Researcher: The target is competence protein ComK from Haploplasma modicum: MEERCYISNINQPKTIKSTYDLEIYQNLNYMINSSLGSTLFLENEVISYRERILYVVDYMLKLNLSNLDAYLNSVKIIFNYKYNIPVYINDKIILISIRNIKDYNNIWINYINIEKSVSINNKTNIIFKNGEKLEINRSISYLKGQEDKIINIKNYLNKLNYW

The starting minibinder is: DDDDDDDLSDEQQRRLDIETIEQALRFARNIARDMLETGDITPNKLRRVAALLRIANENMVVLLERLENQ

Folding the sequences together gives this model.
């Protein structure tokens, strides 16, 4: 029993690919790393990839004609943000991190799918639009700070499109 | 990236592995507790618990193999 469980669980993640898969990530609630890759918790399914969550974020940006290094550098130049930078993929996929992005135990959350957040026992409980709940070790104030950064980024992008 | 692996001591790596296990188990426990409190038991919630338990098990197996090979 244990031997079959170990072998089966370790060797099944798939490689992230396809230029058409960006739309499925609109349903992403959050994602975390696993020992052999990453696990994405979407509204109605769970997807496992061989790539770590940071690579997945970079891949999503590449499908939107950018990449993580260029994105972060641009945000630093334009807004002077240095830490905890939300990653704007498009209007339906906006990723916020809970820990340092290089931390193996970081969590990426799709801000667009957050319905509300509440503080319980000094912990924040995020409630997604599909009713899924996630307890995180960040304050409600942290989430408001992320929202403020997202608004500034969106306003900047809207001004570019207007001109 | 690769340089970070060279910087971690065996003790630091074991601590990281335990943190991953703890996080996955905590998330799984919270979903199970929500199902108990609400009575709303769904295949989707069960699949999420199963995925989180799989993550914890995968990391535990790797850690165990590493400790047994020392």
């Amino acid at each position: 029993m244990e031997e079959r469980c170990y072998i089966s669980n370790i060797n099944q993640p798939k490689t992230i690919k396809s230029t058409y898969d960006l739309e499925i990530y609109q349903n992403l609630n959050y994602m975390i790393n696993s020992s052999l890759g990453s696990t994405l918790f979407l509204e109605n399914e769970v997807i496992s990839y061989r790539e770590r969550i940071l690579y997945v974020v970079d891949y999503m940006l590449k499908l939107n004609l950018s990449n993580l290094d260029a994105y972060l550098n641009s945000v630093k130049i334009i807004f002077n943000y240095k830490y905890n930078i939300p990653v704007y993929i498009n209007d339906k996929i906006i990723l916020i991190s809970i820990r340092n992005i290089k931390d193996y135990n970081n969590i990426w959350i799709n801000y667009i799918n957050i319905e509300k957040s509440v503080s319980i026992n000094n912990k924040t409980n995020i409630i997604f639009k599909n009713g899924e709940k996630l307890e995180i070790n960040r304050s409600i104030s942290y989430l408001k700070g992320q929202e403020d950064k997202i608004i500034n980024i969106k306003n900047y992008l809207n001004k570019l499109n207007y001109w | 990236d690769d340089d970070d692996d060279d910087d971690l001591s065996d003790e630091q790596q074991r601590r990281l592995d335990i943190e991953t296990i703890e996080q996955a188990l905590r998330f799984a426990r919270n979903i199970a507790r929500d199902m108990l409190e609400t009575g709303d038991i769904t295949p989707n919630k069960l699949r999420r618990v199963a995925a989180l338990l799989r993550i914890a098990n995968e990391n535990m197996v790797v850690l165990l193999e590493r400790l047994e090979n020392q």

All structures here are computed, and every effect on binding is a prediction drawn from them, not a measurement.

The first trial changes Leu52 to Tyr and Asn59 to Lys in the binder's second helix. What happens?

Modeller: Predicted binding is greatly reduced, so the starting design remains the parent, our best so far. Leu52 rests against target Phe41 and Asn59 against target Ser35. The larger replacements may fit poorly, but the variant has no reliable pose to show how.

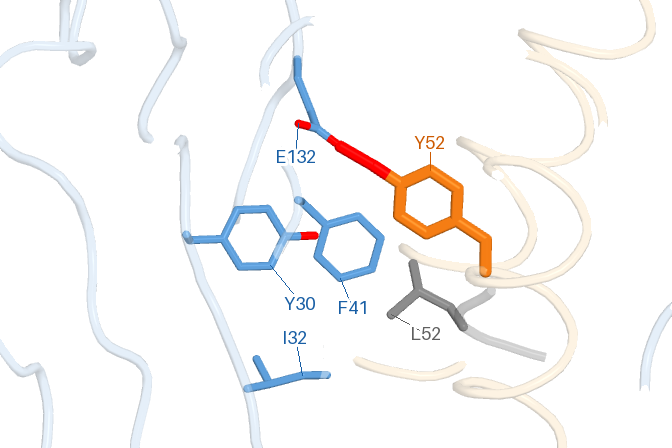
Leu52 to Tyr near target Tyr30, Ile32, Phe41 and Glu132, with the old side chain gray, the new one orange and target residues blue. Dashes in these pictures mark polar contacts in a single prediction; some don't hold up in repeat predictions, and the text doesn't count them.

Researcher: What about Glu58 to Leu, on the same helix?

Modeller: It ranks lower and is dropped. Glu58 hydrogen-bonds to target Ser35, which leucine's side chain cannot do. That may explain the loss, though the variant's placement is uncertain.

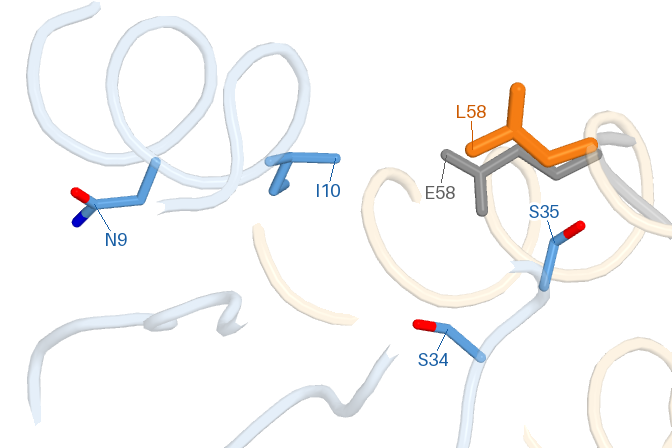
Glu58 to Leu near target Asn9, Ile10, Ser34 and Ser35.

Researcher: And Arg48 to Gln with Arg54 to Gly, also in the second helix?

Modeller: A large predicted loss, with no dependable pose, so the parent stays. Arg48 lies against target Phe41, forms a salt bridge with Glu132 and hydrogen-bonds to the backbone of Leu42 and Glu43. Glutamine lacks its charge and reach. Binder Arg54 has no steady contact, but glycine there could weaken the helix.

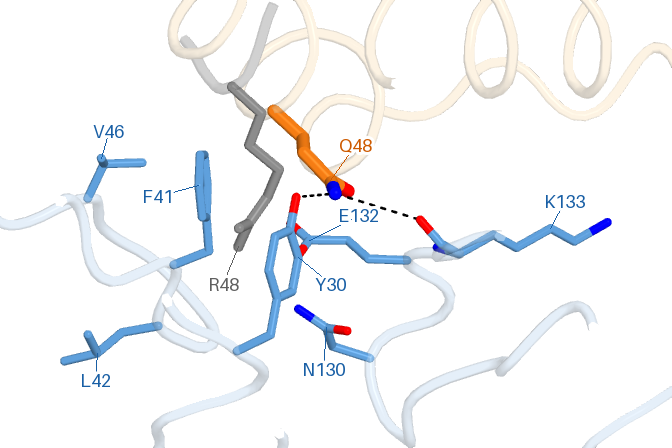
Arg48 to Gln near target Phe41, Leu42 and Glu132.

Researcher: How does the binder fare with Phe27 to Asn and Asp34 to Glu in the first helix, plus Glu58 to Asn?

Modeller: It ranks far worse and is set aside. In the parent, Phe27 sits against target Tyr30, Ile107 and Leu134, Asp34 pairs with target Lys133, and Glu58 bonds to target Ser35. Putting a small polar group on that hydrophobic patch is a plausible cost, but the pose is unresolved and the substitutions cannot be separated.

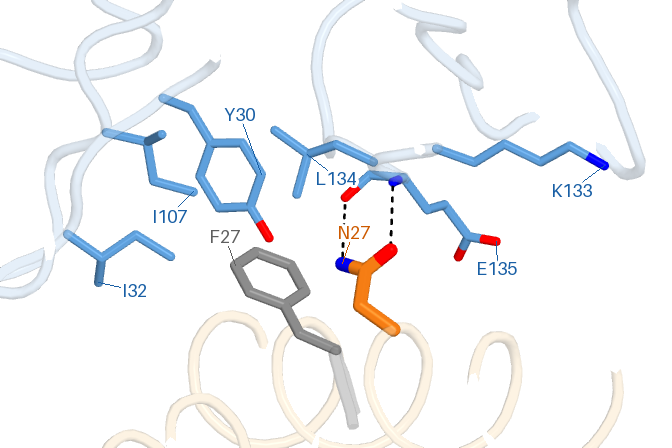
Phe27 to Asn near target Tyr30, Ile107 and Leu134.

Researcher: What does Arg48 to Lys do by itself?

Modeller: Predicted binding is improved, and this becomes the parent. Lysine keeps arginine's contacts, including the salt bridge to target Glu132 and the backbone hydrogen bonds, and adds packing against target Val46. Its slimmer tip may fit better while supplying the same charge. The gain comes even though binder Asp34 loses its salt bridge to target Lys133.

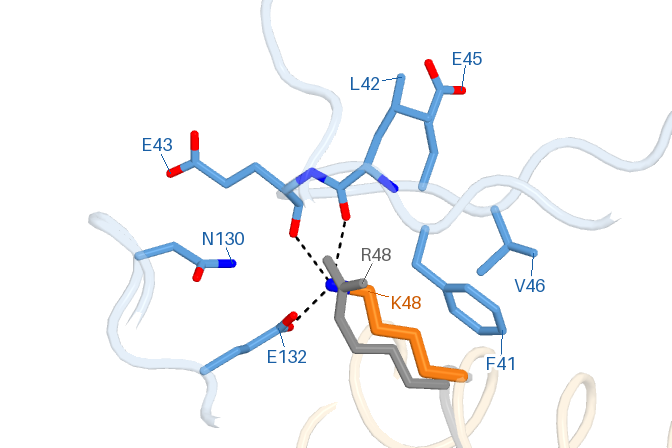
Arg48 to Lys near target Phe41, Leu42, Glu43, Val46 and Glu132.

Researcher: What about Gln23 to Arg, Arg26 to Ala and Phe27 to Ile, along the first helix?

Modeller: Together they rank much lower, and none is kept. Gln23 and Phe27 both lean on target Ile107, while Arg26 only grazes target Glu135. Isoleucine is hydrophobic but may not cover the patch as a ring does. With no trustworthy pose for the variant, that remains a guess.

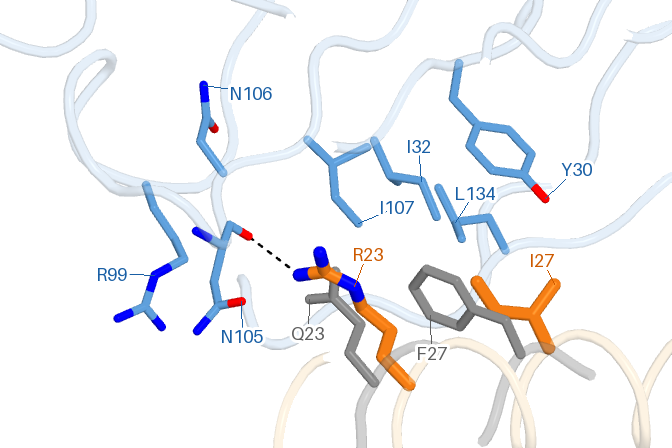
Gln23 to Arg and Phe27 to Ile near target Tyr30, Arg99, Ile107 and Leu134.

Researcher: And Glu19 to Asn, earlier in that helix?

Modeller: Predicted binding falls sharply, so Glu19 stays. It forms a salt bridge with target Arg99 and a hydrogen bond with target Asn105. Asparagine is shorter and neutral, and the variant cannot be placed confidently, suggesting that this charge pair helps anchor the helix.

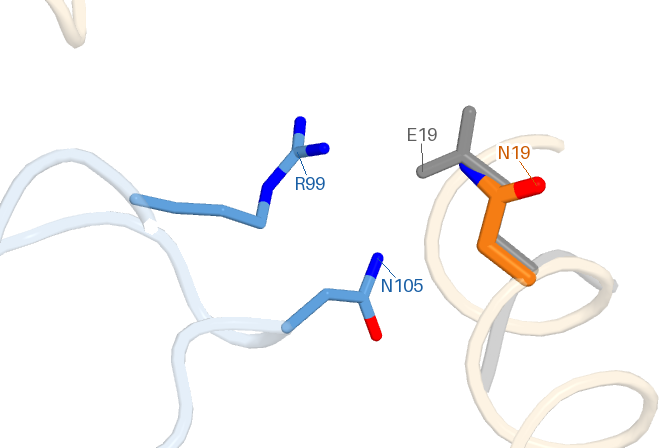
Glu19 to Asn near target Arg99 and Asn105.

Researcher: Does Leu8 to Trp, in the binder's opening loop, make a difference?

Modeller: Predicted binding is essentially unchanged, and the parent stands. Neither side chain makes lasting contact with the target, so the large ring apparently has nothing to bury against.

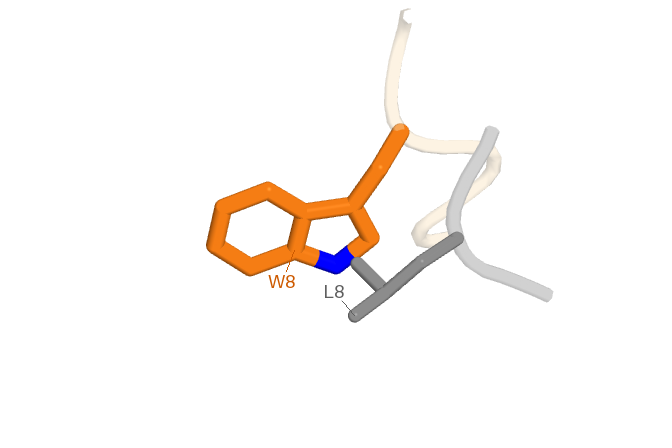
Leu8 to Trp, with no target residue close enough to be drawn.

Researcher: What comes of Asp17 to Ala with Phe27 to Asn, both in the first helix?

Modeller: A large predicted loss, and both are discarded. Position 17 makes no steady contact either way. Asn27 trades the ring's hydrophobic packing for a hydrogen bond to the backbone of target Glu135. Binder Glu19, Thr20 and Gln23 also lose contacts with target Arg99, Tyr104 and Ile107, respectively, so the disturbance seems to spread along the helix.

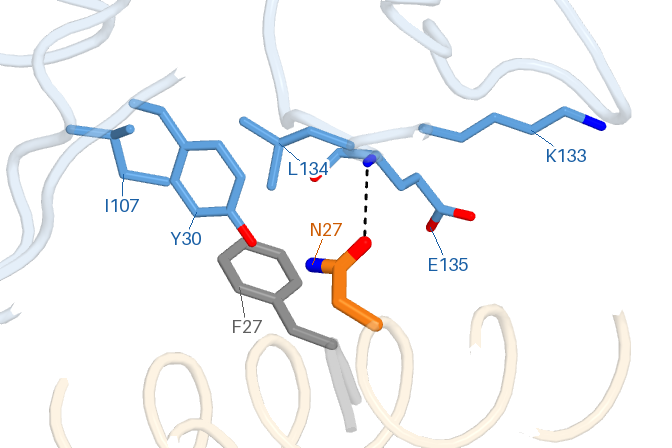
Phe27 to Asn near target Tyr30, Ile107, Leu134 and Glu135.

Researcher: How about Arg47 to Gly, Glu58 to Arg and Asn59 to Ala in the second helix?

Modeller: That variant ranks far lower, leaving the parent in place. Arg58 retains glutamate's packing on target Leu36 but loses the hydrogen bond to target Ser35. Positions 47 and 59 only brush the target before and after. The lost bond, the charge reversal and a glycine within the helix could all contribute.

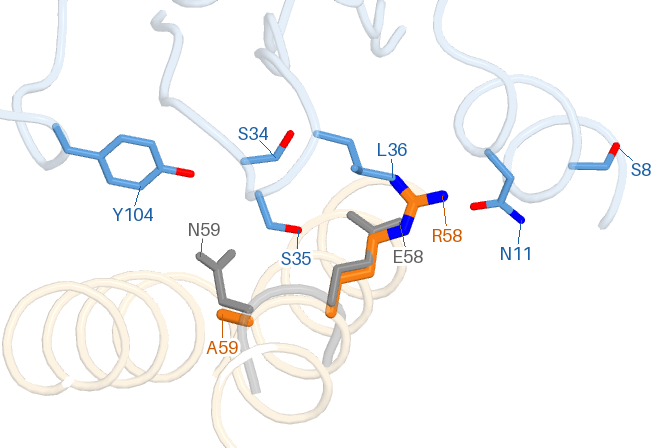
Glu58 to Arg and Asn59 to Ala near target Ser34, Ser35, Leu36 and Tyr104.

Researcher: And Glu58 to Leu, now with Lys48 in the parent?

Modeller: Predicted binding is reduced, so glutamate is retained. Glu58 bonds to target Ser35 and lies against Leu36, whereas leucine hardly reaches either. This site seems to suit a long polar side chain better than a branched hydrophobic one.

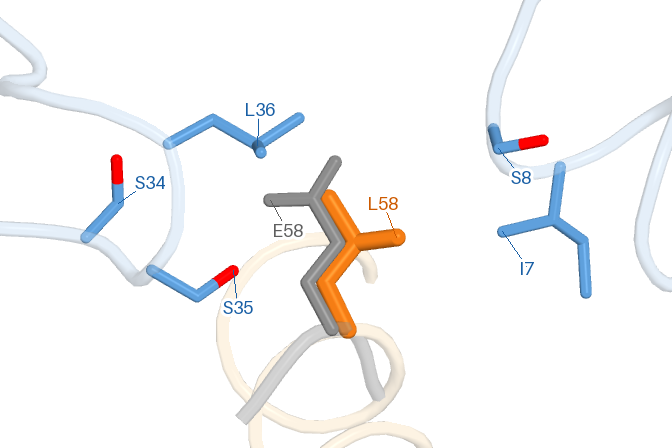
Glu58 to Leu near target Ser35 and Leu36.

Researcher: What happens with Asp5 to Pro in the opening loop, plus Asp10 to Pro and Thr20 to Gly in the first helix?

Modeller: A predicted gain, and all three pass into the new parent. Positions 5 and 10 have no steady target contact before or after. Gly20 gives up threonine's packing on target Tyr104 and its hydrogen bond to target Asn105. Elsewhere, binder Arg26 gains a salt bridge with target Glu135, and binder Asn59 a hydrogen bond with Tyr104. Removing threonine may let the helices settle differently, but no single substitution can take the credit.

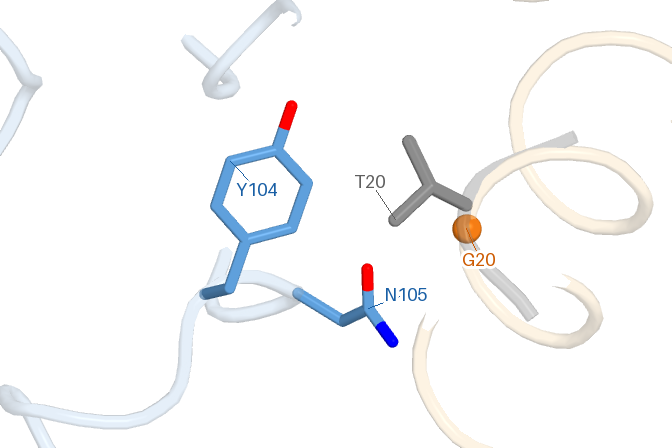
Thr20 to Gly near target Tyr104 and Asn105.

Researcher: What about Gln23 to Leu, a turn further along?

Modeller: It ranks worse, and Gln23 stays. Leucine keeps the packing on target Ile107 and also reaches target Ile32, so the contacts do not explain the loss.

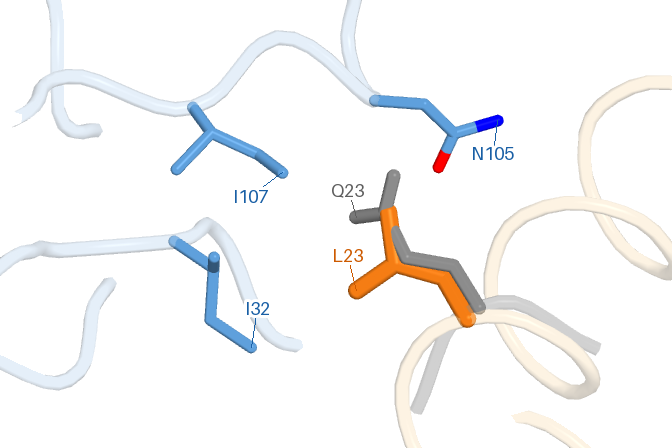
Gln23 to Leu near target Ile32, Asn105 and Ile107.

Researcher: And Leu16 to Tyr in the first helix, with Leu52 to Phe and Ile55 to Val in the second?

Modeller: Predicted binding is much reduced, so the parent holds. Tyr16 keeps its backbone hydrogen bond to target Asn105 and adds packing on Asp103. Phe52 extends beyond target Phe41 to Tyr30 and Ile32, while Val55 keeps target Ile32 and Ser34 but loses Thr39. Binder Phe27 loses contact with target Tyr30, so the new ring at 52 may be crowding it out.

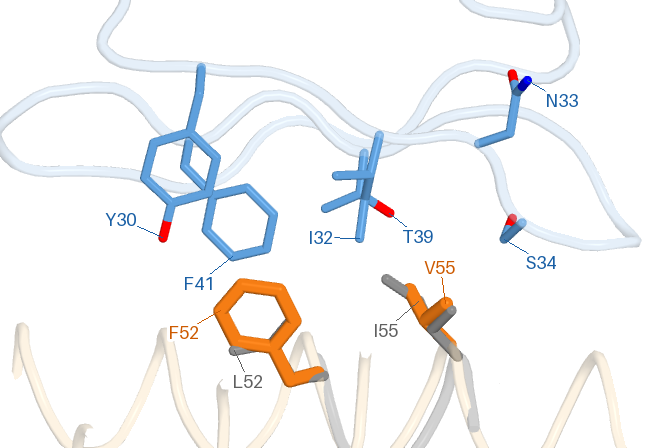
Ile55 to Val and Leu52 to Phe near target Tyr30, Ile32, Thr39 and Phe41.

Researcher: How does Leu16 to Tyr do alongside Ile55 to Phe?

Modeller: The pair ranks far worse and is not kept. Tyr16 moves from target Asn105 to Arg99 and Asn100. Phe55 still touches target Ile32, but exchanges Ser34 and Thr39 for Asn33 and Asn105. The whole binder shifts, with Glu19 losing its salt bridge to target Arg99 and Gln23 its packing on target Ile107. Either ring, or both, may be too bulky for the parent's arrangement.

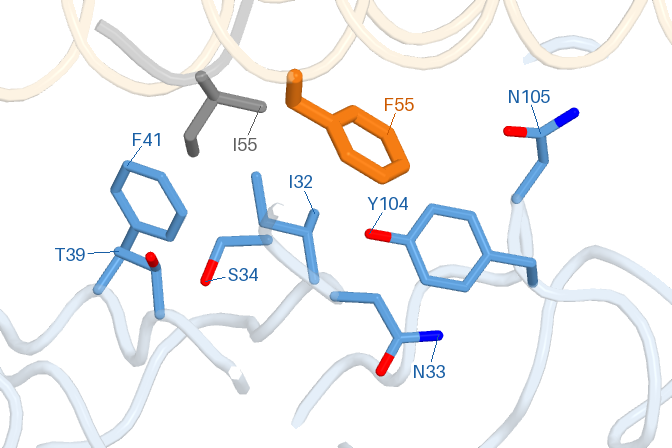
Ile55 to Phe near target Ile32, Asn33, Ser34, Thr39 and Asn105.

Researcher: What about Leu16 to Val with Asn59 to Asp, one on each helix?

Modeller: This ranks higher and becomes the parent. Val16 keeps the backbone hydrogen bond to target Asn105 and now nestles against Tyr104. Asp59 retains the bond to target Tyr104 and adds bonds to the side chain and backbone of Ser35, as suits a carboxylate among hydrogen-bond donors. Binder Asn30 and Asp34 also regain their links to target Glu135 and Lys133. Either substitution could be responsible for the gain.

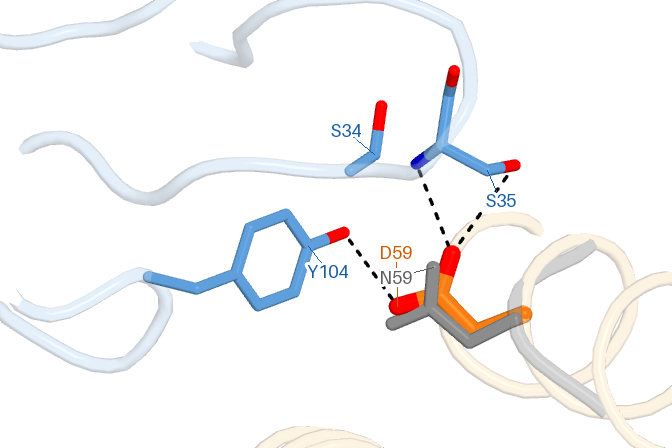
Asn59 to Asp near target Ser34, Ser35 and Tyr104.

Researcher: And Phe27 to Asn alone, on this parent?

Modeller: A predicted loss, so phenylalanine remains. Asn27 leaves target Tyr30, Ile107 and Leu134 to bond with the backbone of Glu135. Binder Gln23 slips off target Ile107, and binder Asn30 and Asp59 lose hydrogen bonds to target Glu135 and Ser35. The new polar contacts apparently cannot replace the ring's hydrophobic packing.

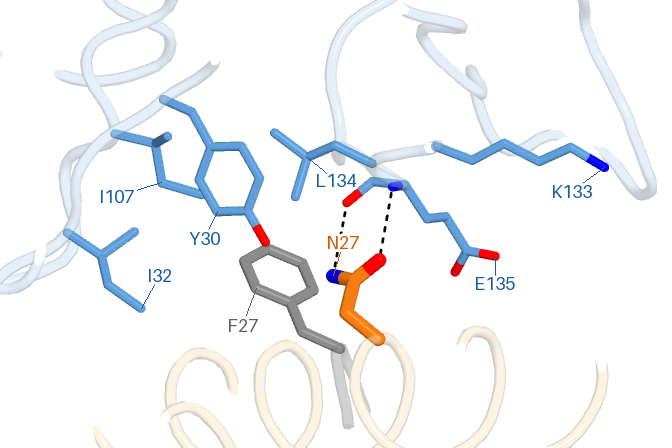
Phe27 to Asn near target Tyr30, Ile107, Leu134 and Glu135.

Researcher: Which design is best overall?

Modeller: The one carrying Pro5, Pro10, Val16, Gly20, Lys48 and Asp59. It ranks far better than the start, and its predicted interface is confident.

Its sequence is: DDDDPDDLSPEQQRRVDIEGIEQALRFARNIARDMLETGDITPNKLRKVAALLRIANEDMVVLLERLENQ

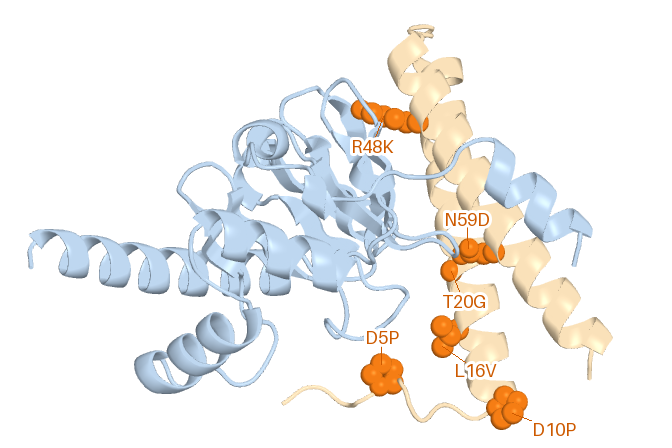
The final complex, with the target pale blue, the binder pale orange and side chains that differ from the start as orange spheres.

Researcher: So what does this target want from a binder?

Modeller: The predictions favor a hydrophobic center with charged and polar anchors around it. Single substitutions give the clearest support to binder Phe27 against target Tyr30, Ile107 and Leu134, acidic Glu19 facing target Arg99, and lysine over arginine at 48, beside target Phe41, Val46 and Glu132. They also favor polar Gln23 by target Ile107 and Glu58 by target Leu36 over leucine at either position.

Combined substitutions give more tentative support to aliphatic Leu52 on target Phe41, Ile55 on target Ile32 and Thr39, compact Val16 by target Tyr104, and Asp59 accepting hydrogen bonds from target Ser35 and Tyr104.

The predictions argue against a small polar residue at 27, removing the charge at 19 or 48, and aromatic rings at 16, 52 or 55, though the evidence on 48 and those rings comes only from combinations. Extra bulk at position 8, away from the target, brings no predicted benefit.